The target was the glycine cleavage system H protein.

Target sequence: MNIPDNLRYTKDHEWIKLLEDGLTALVGITDFAQSELGDIVFVETKPVGTKVAAHGTFGTVEAVKTVADLFAPAAGEIVEVNAGLDDAAIVNSDPYNEGWIVKMKLDNPADVEALLSPADYSALIGE

Starting minibinder sequence: QFDFKNAKVEKRKNAYKMTYGNEVIIIFEKNGKYYLWVREDDSIELTEISEEEYQEYLEEIKAV

Structure prediction before any mutation:
């Protein structure tokens, strides 16, 4: 499983990448999560402007075999939804780059550093 | 018995998602084949359907 060194992770298999402005972040699901879900058919998110608590739901993924809720790694506001999700398969093929799901303006960007490191996430999924 | 008239409909490149109550229907195309995905509560059923059946669902969606 691919676990990039420049991200932070959750127990719910989301990743978060704090952007250069130090205020906004990209959020998506891990390579492990997409492999466990299988072929993703549809991704739905709450609209831009929605404020979400840490571990609050911000959307859903429908895969052929199952459905999963998407949980926010940190509290904030959705400021952009990836238009590329018009083709949900990008989450399977490129979960860490093209397959990002939302951009969030974080209430407290320092919260990102408290999330799972790549090593801690690797240990969580048994790698 | 799905209520197309009152369903929320969301379109993507190769899929349509329809939601009413506790039932979700997705019709989608993948690799030249057509599928009906139905979720009711915790049960999911996937069925390969013909192109004609797919178009019938699209007509139901457009009629509402």
């Amino acid at each position: 499983m691919n676990i990039p060194d420049n991200l932070r992770y959750t127990k719910d298999h989301e990743w978060i990448k704090l952007l250069e402005d130090g205020l906004t972040a990209l959020v998506g699901i891990t390579d492990f999560a997409q492999s466990e879900l299988g072929d993703i058919v549809f991704v739905e998110t709450k609209p831009v402007g929605t404020k979400v608590a840490a571990h609050g739901t911000f959307g859903t993924v429908e895969a052929v075999k199952t459905v999963a809720d998407l949980f926010a790694p940190a509290a904030g506001e959705i400021v952009e939804v990836n238009a590329g999700l018009d083709d949900a398969a990008i989450v399977n093929s490129d979960p860490y780059n093209e397959g990002w799901i939302v951009k969030m303006k974080l209430d407290n960007p320092a919260d990102v550093e408290a999330l799972l490191s790549p090593a801690d996430y690797s240990a969580l999924i048994g790698e | 018995q799905f209520d197309f008239k009152n369903a929320k409909v969301e379109k993507r490149k190769n899929a349509y998602k329809m939601t009413y109550g506790n039932e979700v229907i997705i019709i989608f195309e993948k690799n030249g084949k057509y599928y009906l995905w139905v979720r009711e509560d915790d049960s999911i059923e996937l069925t390969e359907i013909s192109e004609e059946e797919y178009q019938e669902y699209l007509e139901e969606i457009k009629a509402v």

All structures and outcomes described here are a model's predictions, unverified by experiment.

## Variant 1: Arg12Ile

Arg12, on the binder's first strand, lay against target Phe42 and Asp86 and hydrogen-bonded to the backbone of target Val43. Calculations indicated that Arg12Ile strongly disfavored complex formation, so the starting design remained the baseline. Isoleucine still touched Phe42 and Asp86, but the hydrogen bond disappeared, as did binder Ala15's contact with Phe42. The site probably needed arginine's polar tip as well as its hydrocarbon stem.

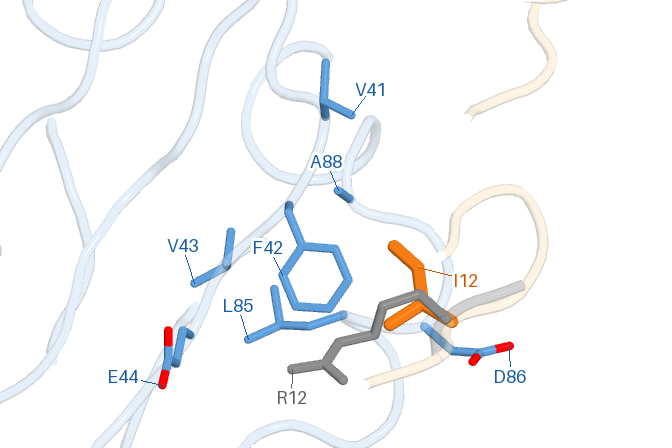
Arg12Ile is shown near target Phe42, Val43 and Asp86, with the old side chain gray, the new one orange and target residues blue. Each close-up shows one of several predicted models, with close polar atoms joined by dashes; the text counts only contacts that most of the models share.

## Variant 2: Lys17Phe

Binder Lys17, on the second strand, rested against target Phe42 and formed salt bridges with Glu44 and Glu62. Lys17Phe likely disfavored complex formation greatly and was discarded. No reliable binding arrangement emerged, plausibly because a neutral ring could not replace a positive charge between the glutamates.

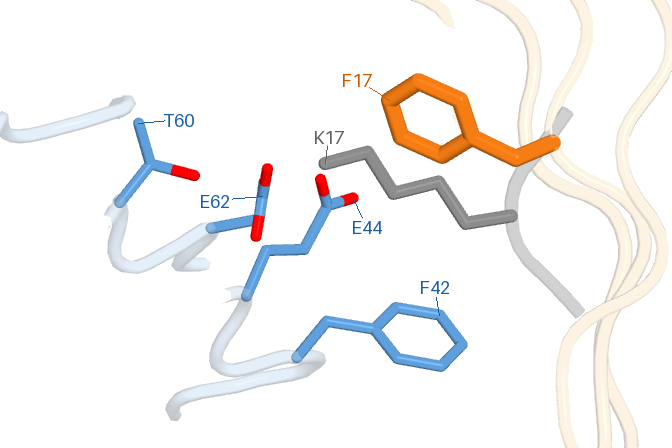
Lys17Phe is shown with target Phe42, Glu44, Thr60 and Glu62.

## Variant 3: Thr19Ser

Thr19, also on the binder's second strand, had no persistent target contact. With Thr19Ser, predicted recognition roughly equaled that of the baseline, which was retained. Serine made no lasting contact either, suggesting that the missing methyl group mattered little.

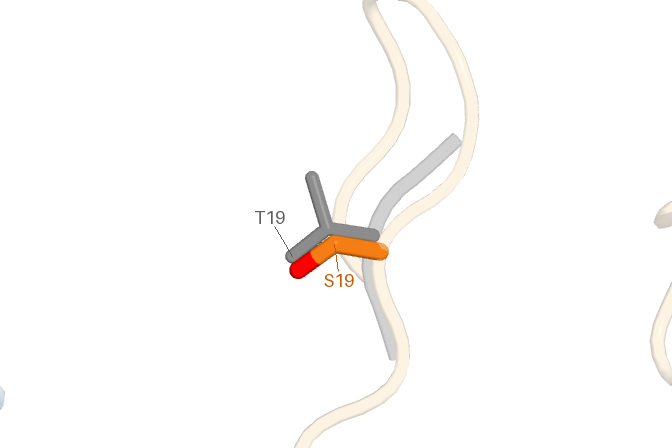
Thr19Ser is shown with no target residue close enough to draw.

## Variant 4: Ile26Asn/Lys30Tyr/Arg39Tyr/Ile44Phe

Across binder strands three to five, Ile26, Arg39 and Ile44 touched target Glu62, Val67 and Thr66, respectively, while Lys30 paired with target Asp39. Calculations indicated that these substitutions strongly disfavored association, and the baseline stood. The binder could not be placed reliably. Lost charge pairing or added bulk may have contributed, but no substitution was isolated.

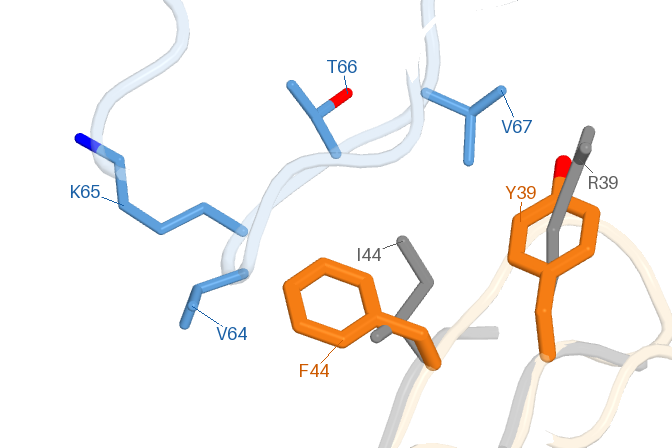
Ile44Phe and Arg39Tyr are overlaid on the baseline pose near target Val64, Lys65, Thr66 and Val67.

## Variant 5: Lys17Tyr

Lys17Tyr replaced the binder lysine that bridged target Glu44 and Glu62. It likely impaired complex formation severely and was dropped. The model gave no dependable complex, suggesting that a ring bearing a hydroxyl was also a poor substitute for a flexible, charged side chain.

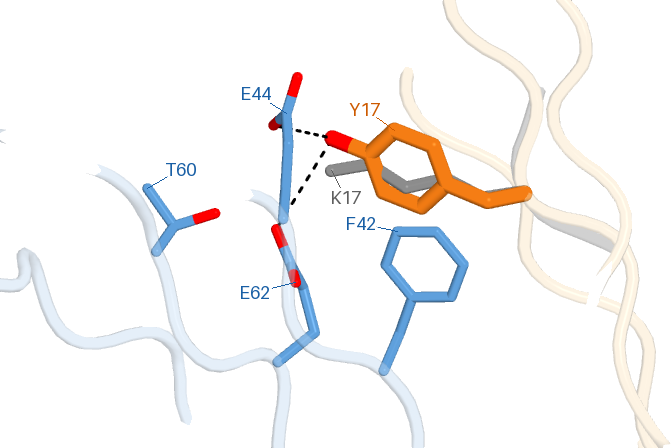
Lys17Tyr is shown with target Phe42, Glu44, Thr60 and Glu62.

## Variant 6: Lys8Asn

Binder Lys8, on the first strand, formed a salt bridge with target Glu44. With Lys8Asn, modelled recognition was about the same, and the baseline was kept. Asparagine made no stable contact, and binder Glu10 stopped packing against Glu44. This salt bridge therefore appeared dispensable.

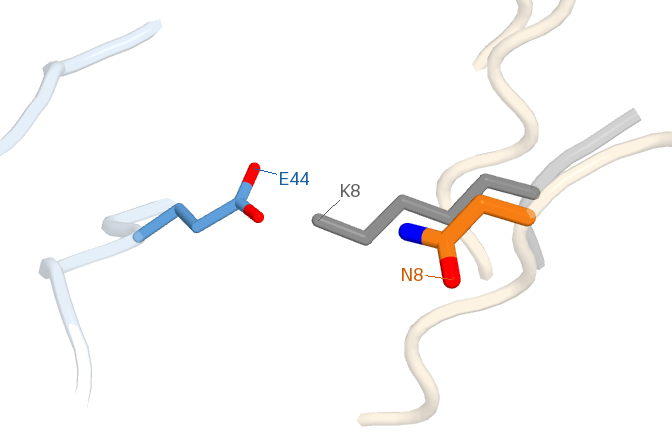
Lys8Asn is shown with target Glu44.

## Variant 7: Glu10Val

Glu10, on the binder's first strand, touched target Phe42 and Glu44, placing its negative charge near the latter's. Calculations indicated that Glu10Val favored complex formation, and this variant became the baseline. Valine kept the Phe42 contact, while binder Lys17 gained a hydrogen bond to target Thr60 and binder Ile26 reached target Val41. The gain probably came from relieving repulsion while offering the aromatic ring a nonpolar partner.

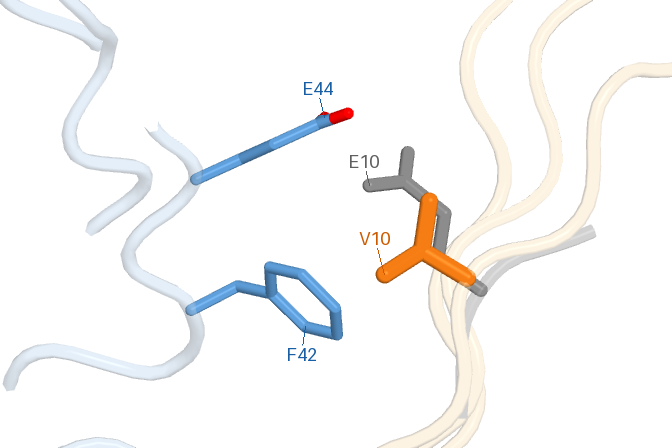
Glu10Val is shown with target Phe42 and Glu44.

## Variant 8: Lys8Arg/Met18Ala/Phe28Tyr/Leu46Asn

Among these binder strand residues, Lys8 paired with target Glu44, Phe28 touched target Val41, Leu46 touched target Val64, and Met18 had no lasting contact. Together the substitutions likely favored complex formation, and all were carried into the baseline. Arg8, Tyr28 and Asn46 kept their predecessors' partners, and binder Ile44 gained contacts with target Lys65 and Val67. A closer fit there may have helped, although no single substitution could be credited.

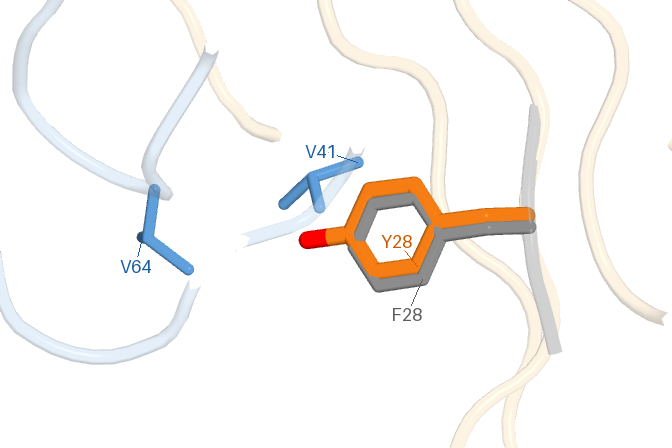
Phe28Tyr is shown with target Val41 and Val64.

## Variant 9: Val24His/Tyr28Ile/Trp37Glu/Arg39Phe

On the binder's third strand, Val24 grazed target Glu62 and Tyr28 touched target Val41. On the fourth, Arg39 met target Val67, while Trp37 lay against target Glu62 and Val64 and hydrogen-bonded to the backbone of Ala63 and Val64. The variant's predicted recognition was far poorer, and it was rejected.

His24 and Ile28 kept similar contacts, but Phe39 lost Val67, and Glu37 exchanged tryptophan's interactions for a like charge near Glu62. Binder Lys17 and Ile26 also lost contacts, though binder Lys13 gained a salt bridge with target Asp87. Trp37Glu was a plausible cause but was not tested alone.

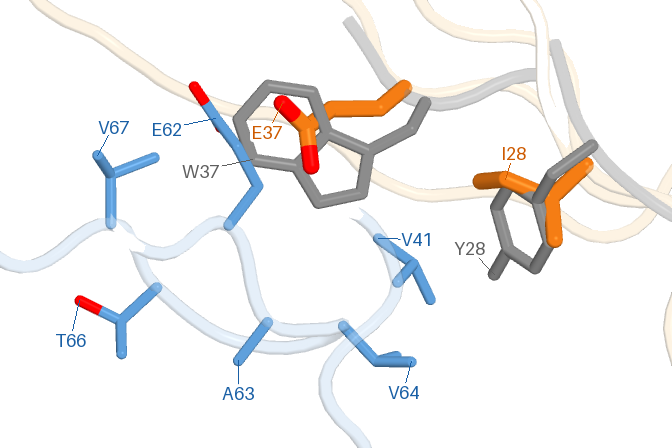
Trp37Glu and Tyr28Ile are shown near target Val41, Glu62, Ala63 and Val64.

## Variant 10: Glu29Ile

Binder Glu29, on the third strand, did not consistently touch the target. Glu29Ile likely left complex formation essentially unaffected and was not adopted. Isoleucine also found no partner, presumably because this position faced away from the interface.

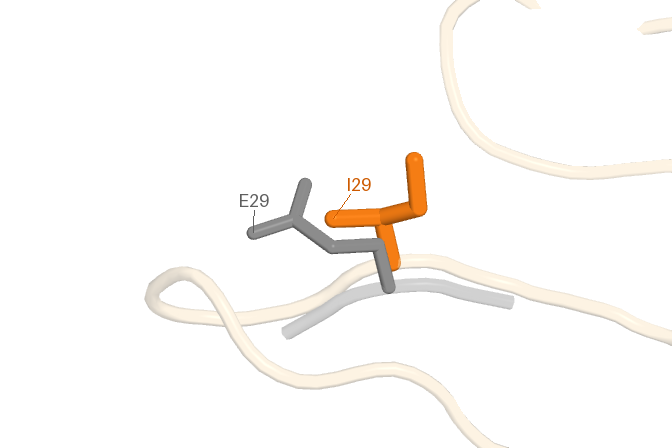
Glu29Ile is shown with no target residue within drawing range.

## Variant 11: Tyr16Trp/Tyr20Val/Glu52Lys/Gln55Leu

On the binder's second strand, Tyr16 brushed target Phe42, while Tyr20, like Glu52 and Gln55 in the helix, had no regular target contact. Computed recognition of the target by this variant was comparable to the baseline's, so nothing was carried forward. Trp16 still only grazed Phe42 and the others remained unengaged, suggesting that these peripheral positions were tolerant.

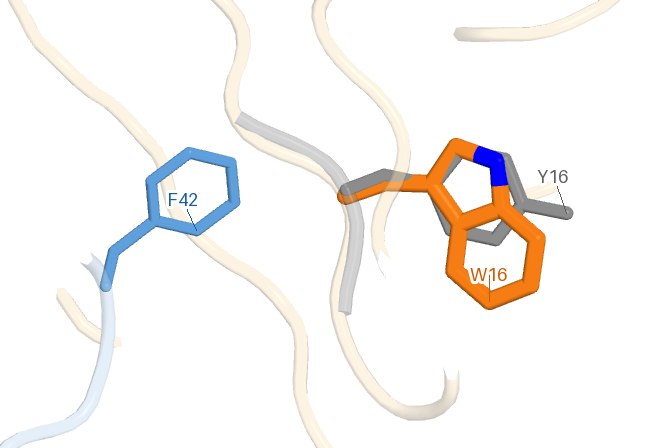
Tyr16Trp is shown with target Phe42.

## Variant 12: Val24Thr

Binder Val24 made only glancing contact with target Glu62. Calculations indicated that Val24Thr was roughly neutral toward complex formation, and the baseline stood. Threonine made no persistent contact, and target Val67 touched binder Trp37 in place of Ile44. The similar size of valine and threonine probably limited the effect.

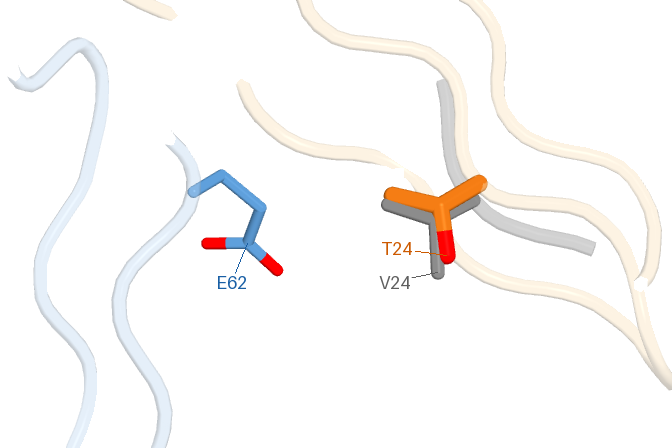
Val24Thr is shown with target Glu62.

## Variant 13: Arg12Lys/Lys17Ile/Ile26Tyr/Arg39Met

Binder Arg12 bonded to the target's Val43 backbone, and Lys17 to target Glu44, Thr60 and Glu62. Binder Ile26 lay against target Val41, Phe42 and Glu62, and Arg39 against target Val67. The combination likely disfavored complex formation greatly and was discarded. No trustworthy pose resulted. Losing the charge at position 17 could have sufficed, given the earlier single substitutions there.

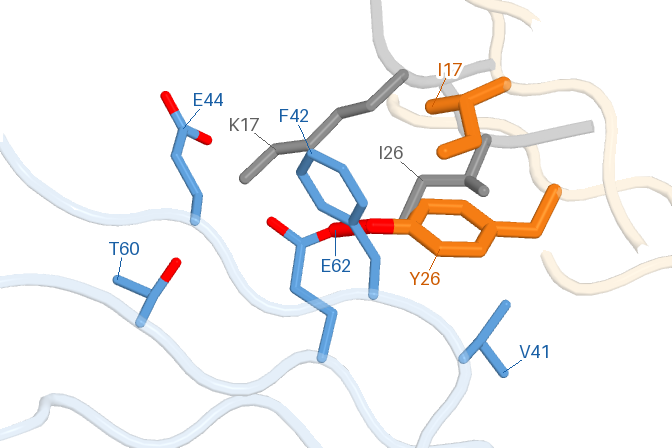
Ile26Tyr and Lys17Ile are shown with target Val41, Phe42, Glu44, Thr60 and Glu62.

## Variant 14: Arg8Lys/Tyr28Phe/Asp42Gly/Asn46Leu

Binder Arg8, Tyr28 and Asn46, which contacted target Glu44, Val41 and Val64, respectively, reverted to their starting identities. Binder Asp42, a loop residue without a lasting target contact, became glycine. Predicted recognition was poorer than in the baseline, which was kept. The reverted residues held the same partners, but binder Ile44 lost target Lys65 and Val67. This mirrored variant 8 and suggested that at least one of Arg8, Tyr28 and Asn46 supported that packing, although the glycine may also have mattered.

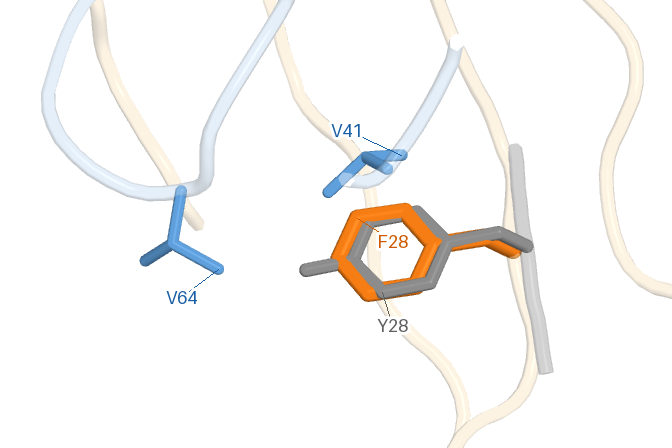
Tyr28Phe is shown with target Val41 and Val64.

## Variant 15: Arg12Lys/Lys13Ile/Lys17Arg/Tyr28Gln

Binder Arg12 engaged target Phe42, Val43 and Asp86, and the adjacent loop residue Lys13 hydrogen-bonded to Asp86 through its backbone. Binder Lys17 bridged target Glu44 and Glu62, and Tyr28 touched target Val41. Calculations indicated that the substitutions strongly disfavored association, and none was kept. No credible complex was found despite the preserved charges at positions 12 and 17. Side-chain geometry may have mattered there, but Lys13Ile or Tyr28Gln could equally have been responsible.

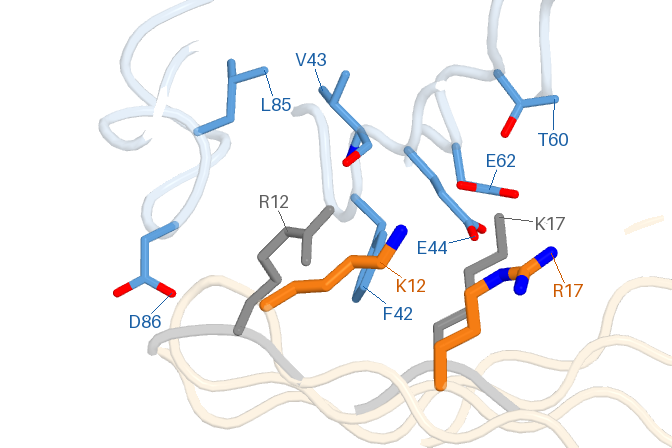
Arg12Lys and Lys17Arg are overlaid on the baseline pose near target Phe42, Val43, Glu44, Glu62 and Asp86.

## Variant 16: Ala15Leu/Lys17Asn/Tyr28Phe/Arg39Met

On the binder's second strand, Ala15 and Lys17 touched target Phe42, with Lys17 also bonding to Glu44, Thr60 and Glu62. Binder Tyr28 and Arg39 met target Val41 and Val67, respectively. The combination likely hindered complex formation severely and was rejected. Its pose was too uncertain to assign contacts. Loss of the lysine's charge was again a plausible reason, perhaps compounded by crowding from leucine.

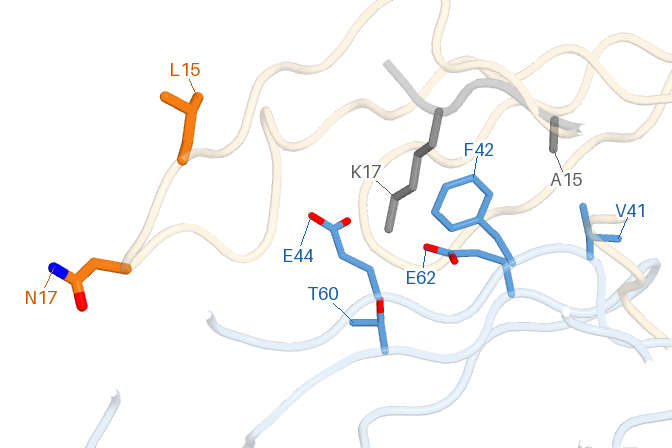
Lys17Asn and Ala15Leu are overlaid on the baseline pose near target Phe42, Glu44, Thr60 and Glu62.

## The resulting design

The best design was variant 8, carrying Lys8Arg/Glu10Val/Met18Ala/Phe28Tyr/Leu46Asn. Its interface was modelled with confidence, and its predicted recognition of the target was far better than the starting design's.

Final sequence: QFDFKNARVVKRKNAYKATYGNEVIIIYEKNGKYYLWVREDDSIENTEISEEEYQEYLEEIKAV

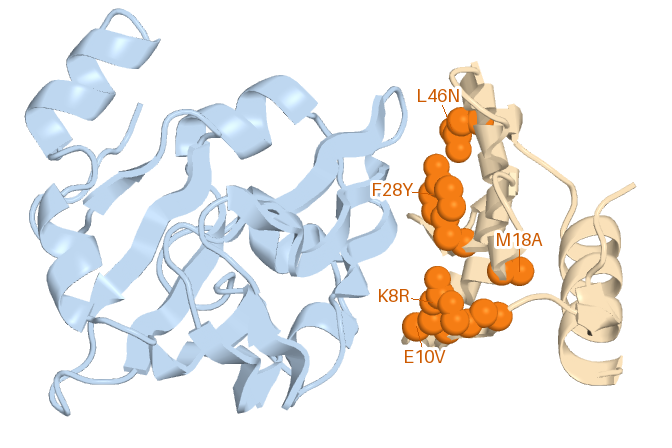
The final complex is shown with the target pale blue, the binder pale orange and side chains differing from the start as orange spheres.

## What the target favored

The predictions favored a binder that surrounded target Phe42 while satisfying the polar groups nearby. Binder position 17 called for lysine between target Glu44 and Glu62, position 12 for arginine reaching the target's Val43 backbone, and position 10 for a nonpolar residue such as valine. Single substitutions supported each of these preferences.

Contacts and combined substitutions pointed less directly to the remaining binder positions. These included a small Ala15 against target Phe42, nonpolar Ile26 and aromatic Tyr28 against target Val41, and Trp37 offering both a ring and a hydrogen-bond donor along target Glu62 to Val64. Binder Arg39, Ile44 and Asn46 covered target Val64 to Val67, while Lys30 and the Lys13 backbone met target Asp39 and Asp86, respectively.

Positions with little target contact tolerated substitution but offered no evident gain. The predictions argued against placing acidic side chains beside target Glu44 and probably Glu62, giving up the hydrogen bond of binder Arg12, or replacing binder Lys17 with an uncharged residue.